Target, a hemerythrin domain-containing protein from Anaeromyxobacter: MSVEWTRDLALEHEELDHEHALLFARLDAVSALLDTGAPAEIEQAVAALADALVSHLAAEEALMEEAHYPERGRHKSAHELFVADFLRMRAELREEGPTPFVASWLRIRIPEWLRFHIRVNDAPLAAHLARPHPGPQPRPQPRPQPRPQPDDLRPRKRRRRRDGGRPA

Starting design, a 71-residue minibinder: MKSLKEQLEEVLREFRENSPDEYVPSIPDDTPEIRELLRRGERLVKKGEKSSDAKVFYLAGMVYIYLQAAQ

Here is the predicted structure of the unmutated complex.
């Protein structure tokens, strides 16, 4: 059984997509160890996954704060609920080894939570981060100015300007 | 009148009670009752995705896992 980052998860945000792919790679490695690994090897791999997960979620929260993302409170709360359950799973791993409960978490619940979270929470964040910040802001974002998607759309199009600045 | 949170908790419990494996989310035999449960789950997940309540959102994600197991 394997867990993979798939193209349908792409947010078109290079750093987030890279970190997501790394998390799925770590989940795949842990899943492989569940079949044949010693409990100490599994625990060590889960510790590395935990460090990467916590670091990644903190990086998302920092992006949200820096961008003044309106939904950051709910997004951060979703992180906190998941981390609490992840820590409960880790405690059982430490105390009892790779039980069926722990295996179910590592093979199914965590990868599927990540897929759901990425599509529902991270995609809107990535879209927000892609918006230009107009220098003068006479009002809050009368309309977003996304770049054309995979090349494109347009009116008289986008072309080139409709003259929004795009601060990062 | 059941809240969205209570409805999600109820559907999640029904998925767990009907799952052939205690720990691996799975969908039992295709019956009218199971098809109805899947339809309720889909509807409630769509509502939970839009909720401003983080716990409701989290429950929707847990139900979503069972919906993915059905595909």
């Amino acid at each position: 059984m394997s867990v993979e980052w798939t193209r349908d998860l792409a947010l078109e945000h290079e750093e987030l997509d890279h970190e997501h792919a790394l998390l799925f790679a770590r989940l795949d490695a842990v899943s492989a160890l569940l079949d044949t690994g010693a409990p100490a090897e599994i625990e060590q791999a889960v510790a590395a996954l935990a460090d990467a997960l916590v670091s990644h979620l903190a990086a998302e929260e920092a992006l949200m704060e820096e961008a003044h993302y309106p939904e950051r409170g709910r997004h951060k709360s979703a992180h906190e609920l998941f981390v609490a359950d992840f820590l409960r799973m880790r405690a059982e791993l430490r105390e009892e080894g790779p039980t069926p409960f722990v295996a179910s978490w590592l093979r199914i619940r965590i990868p599927e939570w990540l897929r759901f979270h990425i599509r529902v929470n991270d995609a809107p964040l990535a879209a927000h981060l892609a918006r230009p910040h107009p220098g003068p802001q006479p009002r809050p974002q009368p309309r977003p100015q996304p770049r054309p998607q995979p090349d494109d759309l347009r009116p008289r199009k986008r072309r080139r300007r409709r003259d929004g600045g795009r601060p990062a | 009148m059941k809240s969205l949170k209570e409805q999600l908790e109820e559907v999640l419990r029904e998925f767990r009670e009907n799952s052939p494996d205690e720990y691996v989310p799975s969908i039992p035999d295709d019956t009218p009752e199971i098809r109805e449960l899947l339809r309720r789950g889909e509807r409630l997940v769509k509502k939970g995705e839009k909720s401003s309540d983080a716990k409701v959102f989290y429950l929707a994600g847990m139900v979503y896992i069972y919906l993915q197991a059905a595909q």

The site lay on the target's helices. It combined nonpolar side chains (L81, F82, P100, F101, I108, W113, F116, V120) with polar and charged ones (R74, S77, D85, S104, R109, E112, R119, N121). The binder met it mainly through helix 3, a loop containing Y23, V24 and P25, and the end of helix 2. All structures and outcomes here were predicted by computer, and none was checked by experiment. Each mutant was built on and compared with the reference, meaning the best design up to that point.

## Y58→F

Y58, on binder helix 3, packed against target L81, F82, D85 and W113 and hydrogen-bonded to D85. The predicted effect of Y58→F was strongly negative, and the mutant had no reliable placement on the target. Phenylalanine keeps the ring but lacks the hydroxyl, so the bond to D85 probably helped anchor the helix.

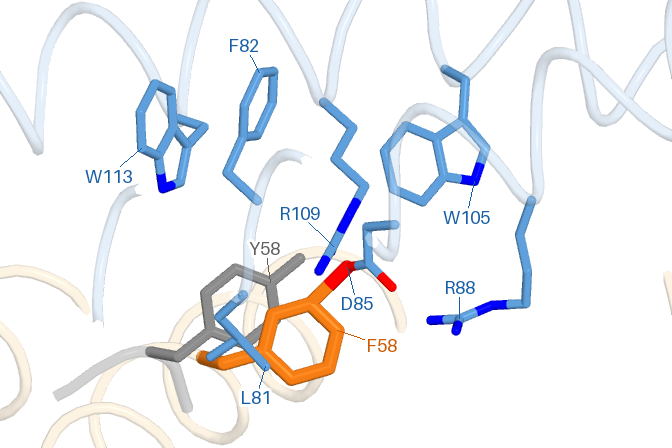
Y58→F with the old side chain in gray, the new one in orange and target residues, including L81, F82, D85 and W113, in blue. Here and below, any dashes link polar atoms that lie close in one sampled model; some don't hold up in repeat predictions, and the text doesn't count them.

## S52→Y

Binder S52, in the loop before helix 3, only grazed target R74. With S52→Y, predicted binding was greatly reduced and no convincing complex formed. A large ring may not fit this short turn, or may crowd the target beside it.

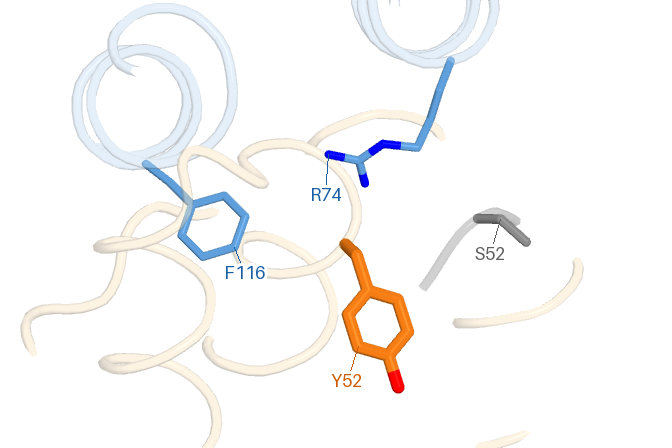
S52→Y laid onto the reference pose, near target R74 and F116.

## K55→E

K55→E reversed a charge on binder helix 3, at a position in marginal contact with target L81. The mutant came out ahead in the prediction and became the reference. E55 was just as marginal, but the binder's loop gained two contacts with target R109: a backbone hydrogen bond from Y23 and packing from P25. Less positive charge may suit this arginine-rich site, although the local contacts did not explain the gain.

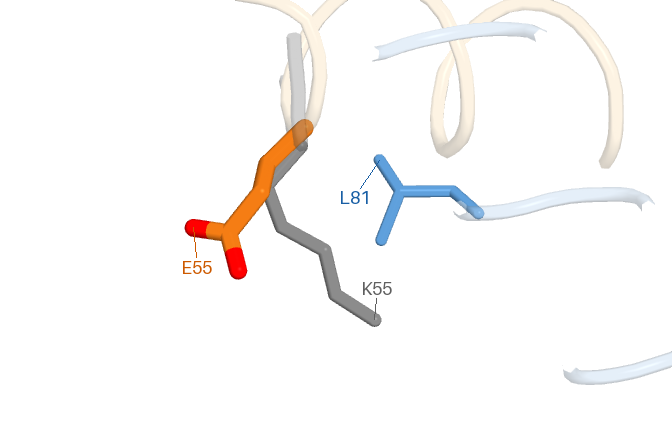
K55→E beside target L81.

## Y23→G

In the binder's loop, Y23 rested its ring on target P100 and F101, while its backbone hydrogen-bonded to S104 and R109. Y23→G was expected to give a far weaker binder, and its position on the target was uncertain. This reference seemed to depend on the ring's packing, which glycine cannot supply.

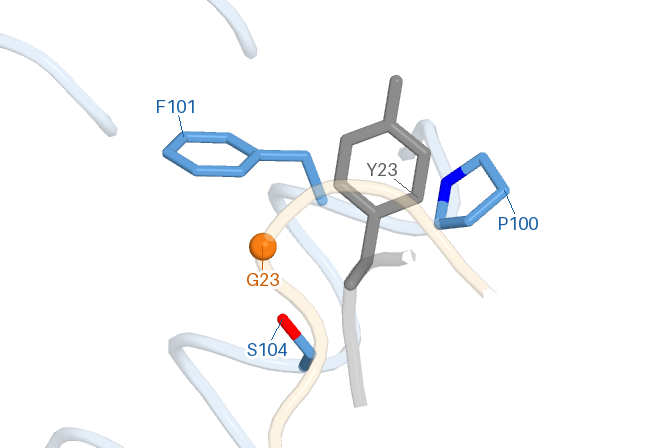
Y23→G with target P100, F101 and S104.

## S51→Y and S52→W

This mutant combined S51→Y and S52→W in the turn before binder helix 3. The backbone of S51 hydrogen-bonded to target R74, which S52 only brushed. The pair was predicted to destabilize the complex severely, leaving no dependable binding mode. Their effects could not be separated, but the result agreed with S52→Y in suggesting little room for bulk here.

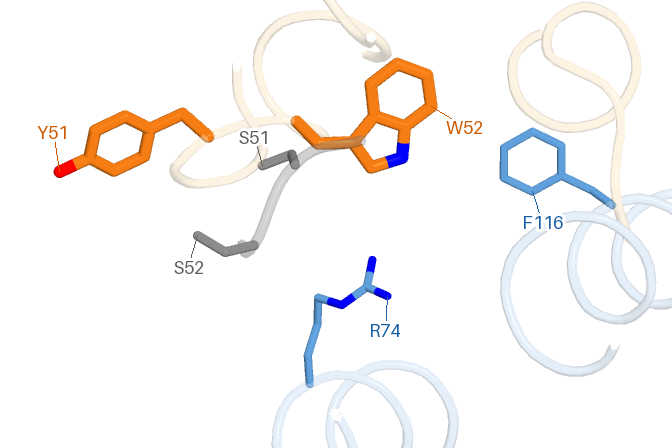
S51→Y and S52→W laid onto the reference pose, near target R74 and F116.

## E49→G and I65→P

E49→G and I65→P were made together. E49, on binder helix 2, lay against target F116 and V120 and formed a salt bridge with R119, while I65, on helix 3, packed against R109 and E112. The mutant fell far behind in the prediction and could not be placed with confidence. Either substitution could be responsible, since glycine removes the salt bridge and proline interrupts a helix's backbone hydrogen bonds.

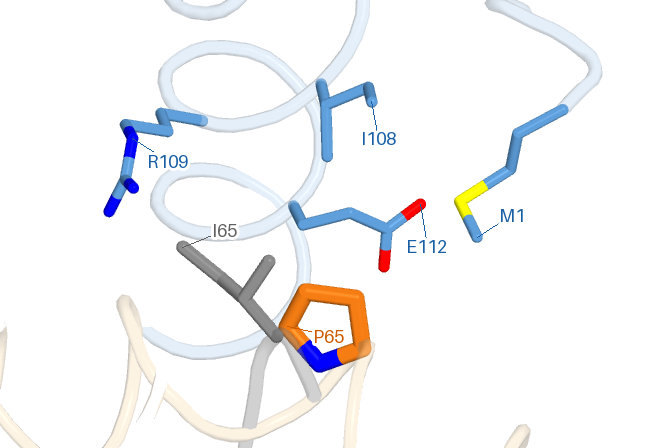
I65→P, one of the two substitutions, with target I108, R109 and E112.

## Y66→W

Y66, on binder helix 3, made only a glancing contact with target R109. Y66→W sharply reduced predicted binding, and no well-defined complex emerged. So light a contact does not explain the loss, though the larger indole might have disturbed the binder's own packing.

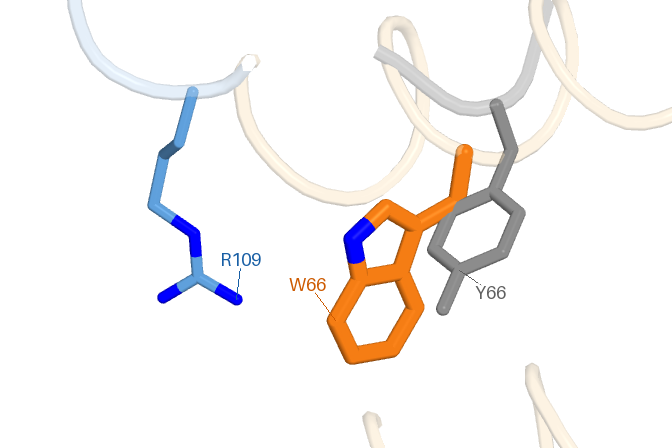
Y66→W next to target R109.

## V24→Q and P25→S

V24→Q and P25→S made the binder's loop more polar. Both original residues packed against target I108, and P25 also against R109. The predicted effect was strongly negative, with the binder's placement left unresolved. Losing nonpolar cover for I108 and losing proline's stiffness are both plausible causes, and neither was isolated.

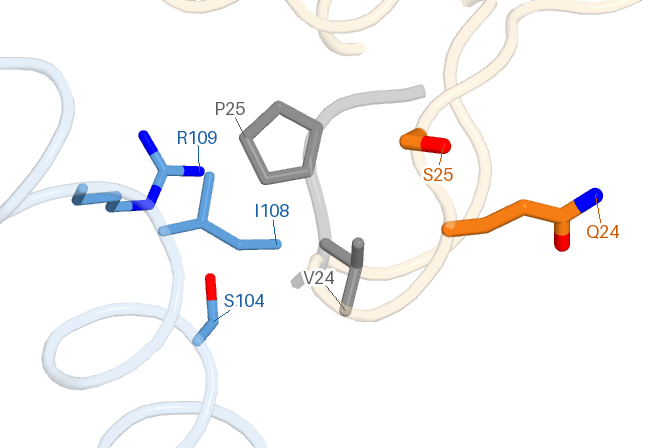
V24→Q and P25→S laid onto the reference pose, with target S104, I108 and R109.

## A60→P

Binder A60, within helix 3, was just in reach of target F116. A60→P was expected to make a weaker binder. P60 packed against F116, and binder A54 and M62 picked up contacts with target R74 and W113, respectively. However, Y58 lost its packing on D85, and I65 its packing on E112. Proline probably distorted the helix, trading established contacts for less useful ones.

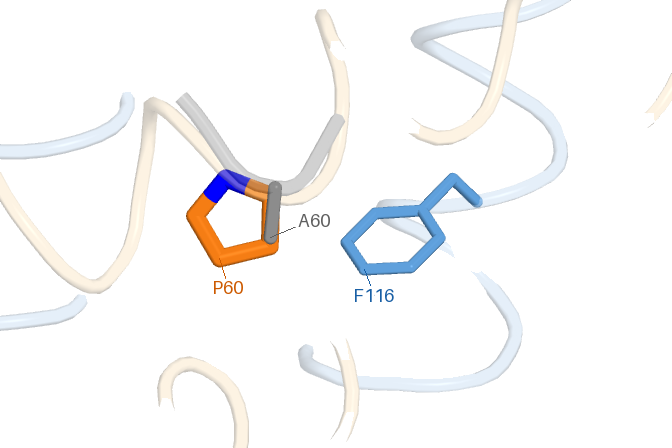
A60→P beside target F116.

## Y64→L

The ring of Y64, on binder helix 3, lay against target F116. After Y64→L, predicted binding was much reduced and no credible arrangement was found. Leucine is nonpolar too, but it probably cannot match the reach and flat face of an aromatic ring.

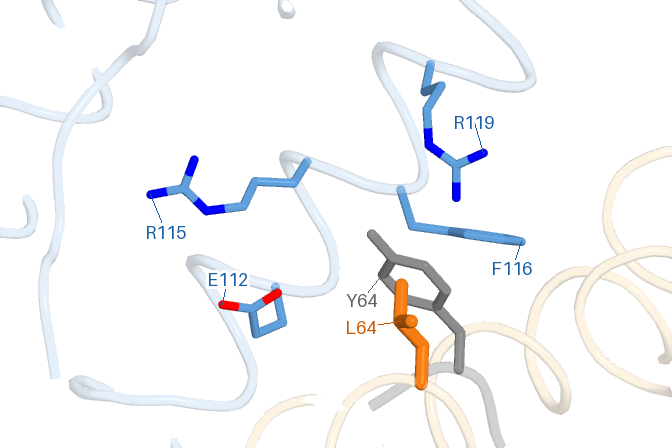
Y64→L among target E112, R115, F116 and R119.

## Y23→M

Y23→M put a flexible side chain in place of the binder ring that covered target P100 and F101, where the backbone also bonded to S104 and R109. The mutant came out far behind in the prediction, without a trustworthy pose. In this reference, a nonpolar chain was apparently no substitute for the ring.

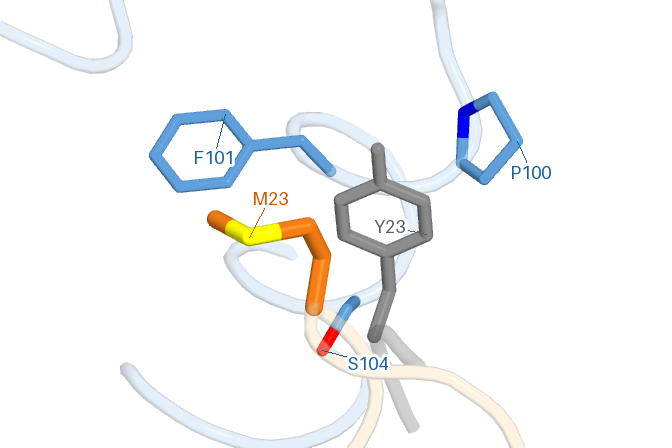
Y23→M with target P100, F101 and S104.

## G61→F

G61, in the middle of binder helix 3, scarcely contacted target F116. G61→F was predicted to destabilize the complex. The new ring packed against target R109, E112, W113 and F116, but the binder shifted. Its V11 and F15 reached the F116 region, while Y23 lost P100, F101 and the bond to S104. Glycine probably lets the helix sit close to the target, so added bulk displaced contacts elsewhere.

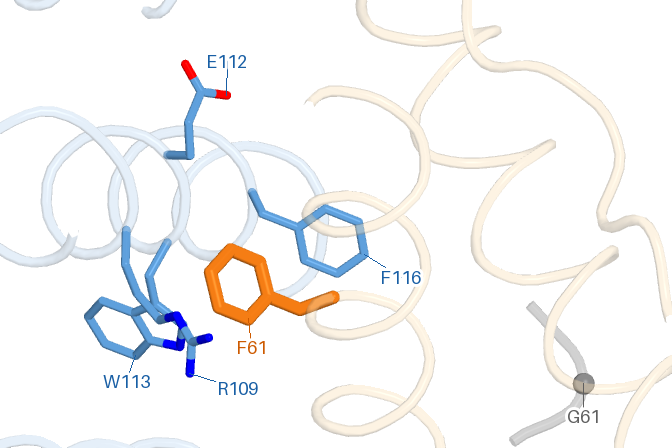
F61 of the G61→F mutant with target R109, E112, W113 and F116, the old binder laid onto the new pose.

## F57→Q

In the reference, F57 on binder helix 3 packed against target V120 and N121. F57→Q greatly improved predicted binding, and this mutant became the reference, retaining E55. Q57 still packed against V120 and now hydrogen-bonded to N121, whose amide is probably better served by another amide than by a phenyl ring.

Binder Y64 also gained packing on target E112. The loop, meanwhile, lost the contacts of Y23 with P100 and R109 and of V24 with I108, suggesting that helix 3 now carried more of the interface.

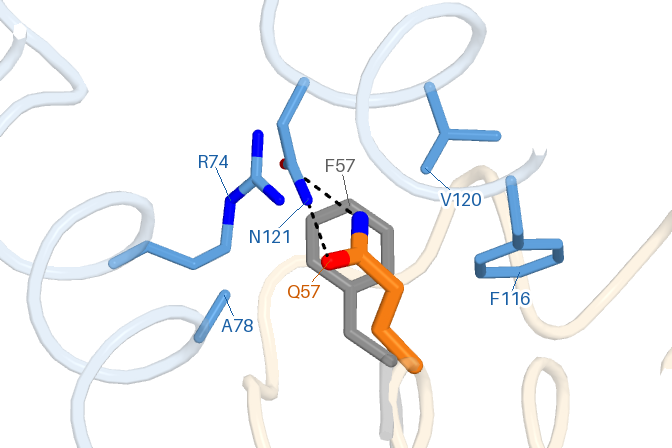
F57→Q with target R74, A78, F116, V120 and N121.

## E49→D

E49→D shortened the binder side chain that packed against target F116 and V120 and paired with R119. The predicted effect was negative. The binder adopted a different pose, with D49 against target F101 and salt-bridged to R109. Charge alone was apparently not enough, and glutamate's extra carbon may be needed to reach R119 across the nonpolar patch.

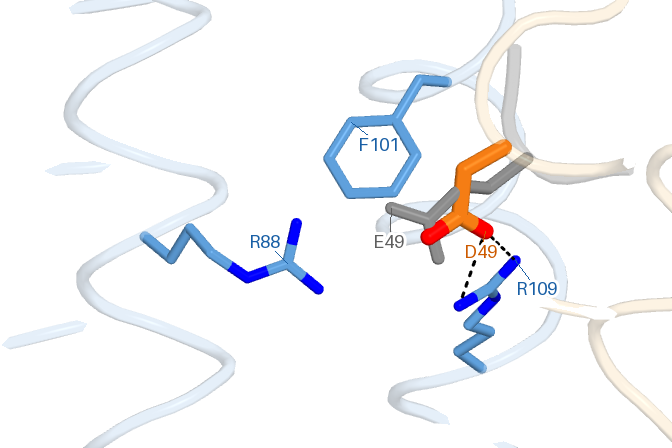
D49 of the E49→D mutant with target R88, F101 and R109, the old binder laid onto the new pose.

## Y23→G and M62→Q

Y23→G was combined with M62→Q. By this stage, binder Y23 packed only against target F101 and kept its backbone bond to S104, while M62, on helix 3, lightly touched R109. The mutant was expected to be a stronger binder, and both substitutions joined E55 and Q57 in the reference.

The backbone of G23 hydrogen-bonded to target R109, as did binder Y66, whereas Q62 had no lasting target contact. Y23→G alone had been very damaging in the prediction before Q57 was present. The ring may have become dispensable once Q57 anchored helix 3, or Q62 may have compensated for it. Neither substitution could be credited on its own.

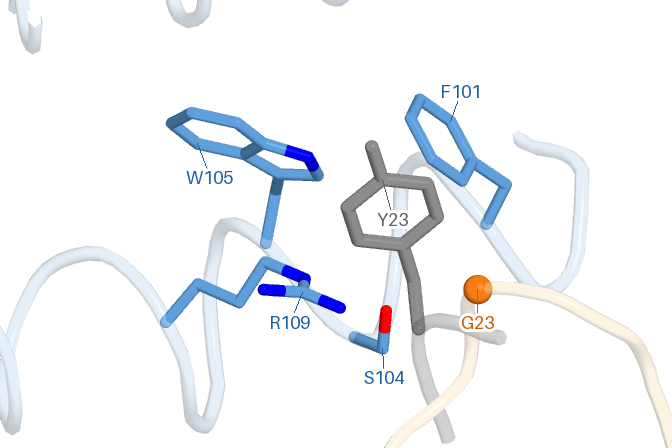
Y23→G, one of the two substitutions, with target F101, S104, W105 and R109.

## D21→A

D21, in the binder's loop, had no persistent contact with the target. D21→A left predicted binding essentially unchanged and was not kept. A21 also stayed clear of the target, although binder P25 regained packing on I108. The charge at position 21 seemed to contribute little.

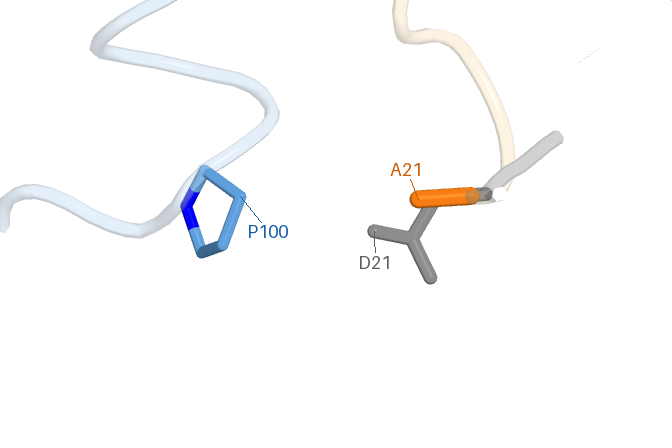
D21→A near target P100.

## D21→E

D21→E lengthened the same non-contacting binder residue while keeping its charge. The mutant came out about level in the prediction, so the reference stood. E21 reached target P100, but a charged, flexible side chain touching a proline at the rim probably adds little.

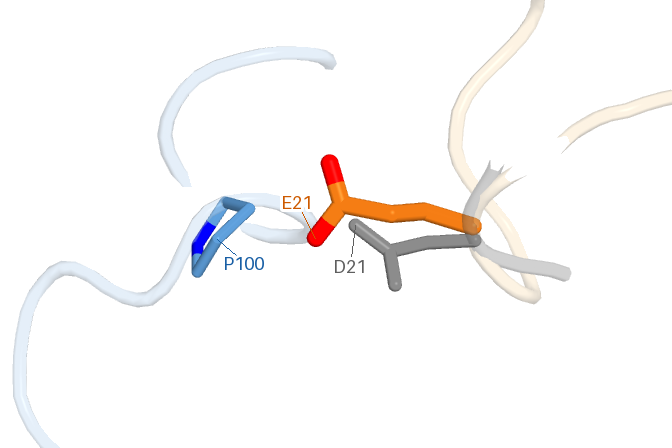
D21→E near target P100.

## Y58→W and Y64→I

Y58→W and Y64→I replaced two tyrosines on binder helix 3. Y58 packed against target L81, F82 and D85 and hydrogen-bonded to D85, while Y64 packed against E112 and F116. The mutant was predicted to destabilize the complex greatly. W58 still touched L81 and D85 but lost F82 and the hydrogen bond, and I64 kept only F116. The blame could not be divided, though the losses fitted the earlier results with Y58→F and Y64→L.

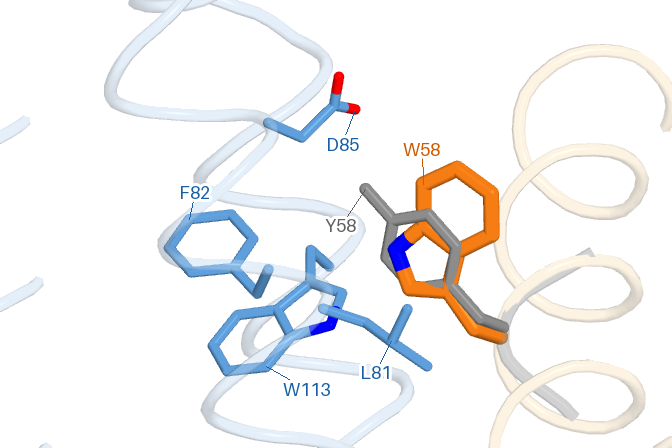
Y58→W, one of the two substitutions, with target L81, F82, D85 and W113.

## The resulting design and what the target wants

The best design carried Y23→G, K55→E, F57→Q and M62→Q. It came out far ahead of the start in the prediction, with a confidently modelled interface.

Final sequence: MKSLKEQLEEVLREFRENSPDEGVPSIPDDTPEIRELLRRGERLVKKGEKSSDAEVQYLAGQVYIYLQAAQ

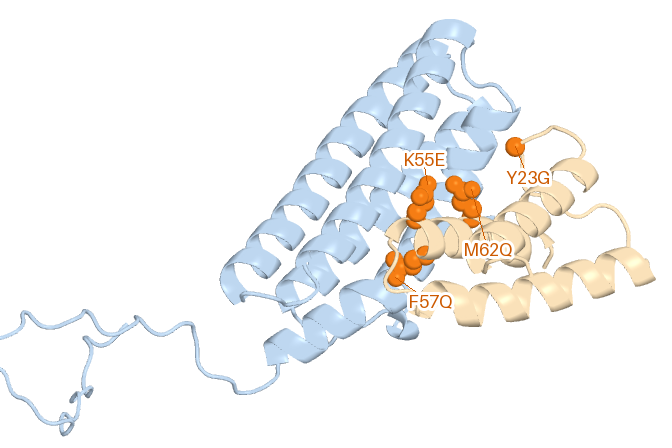
The final complex, with the target in pale blue, the binder in pale orange and the side chains that differ from the start as orange spheres.

The predictions favored an intact helix 3 whose side chains matched both the nonpolar and polar parts of the site. Binder position 58 called for tyrosine, with its ring on target L81 and F82 and its hydroxyl on D85. Position 57 did best with glutamine, packing on F116 and V120 while bonding to N121, and position 64 with tyrosine over F116 and E112. On helix 2, position 49 favored glutamate, long enough to pair with target R119. Glutamate was also preferred to lysine at binder position 55.

Target R109 was a focus of the final interface, meeting the binder's G23 backbone, P25, I65 and Y66. Position 23 depended on context, giving up its ring successfully only alongside Q57 and Q62, whereas position 21 was indifferent to the substitutions tried. The predictions argued against proline within helix 3, large rings in the 51–52 turn or at 61, tryptophan at 66, and replacing V24 and P25 together with polar residues.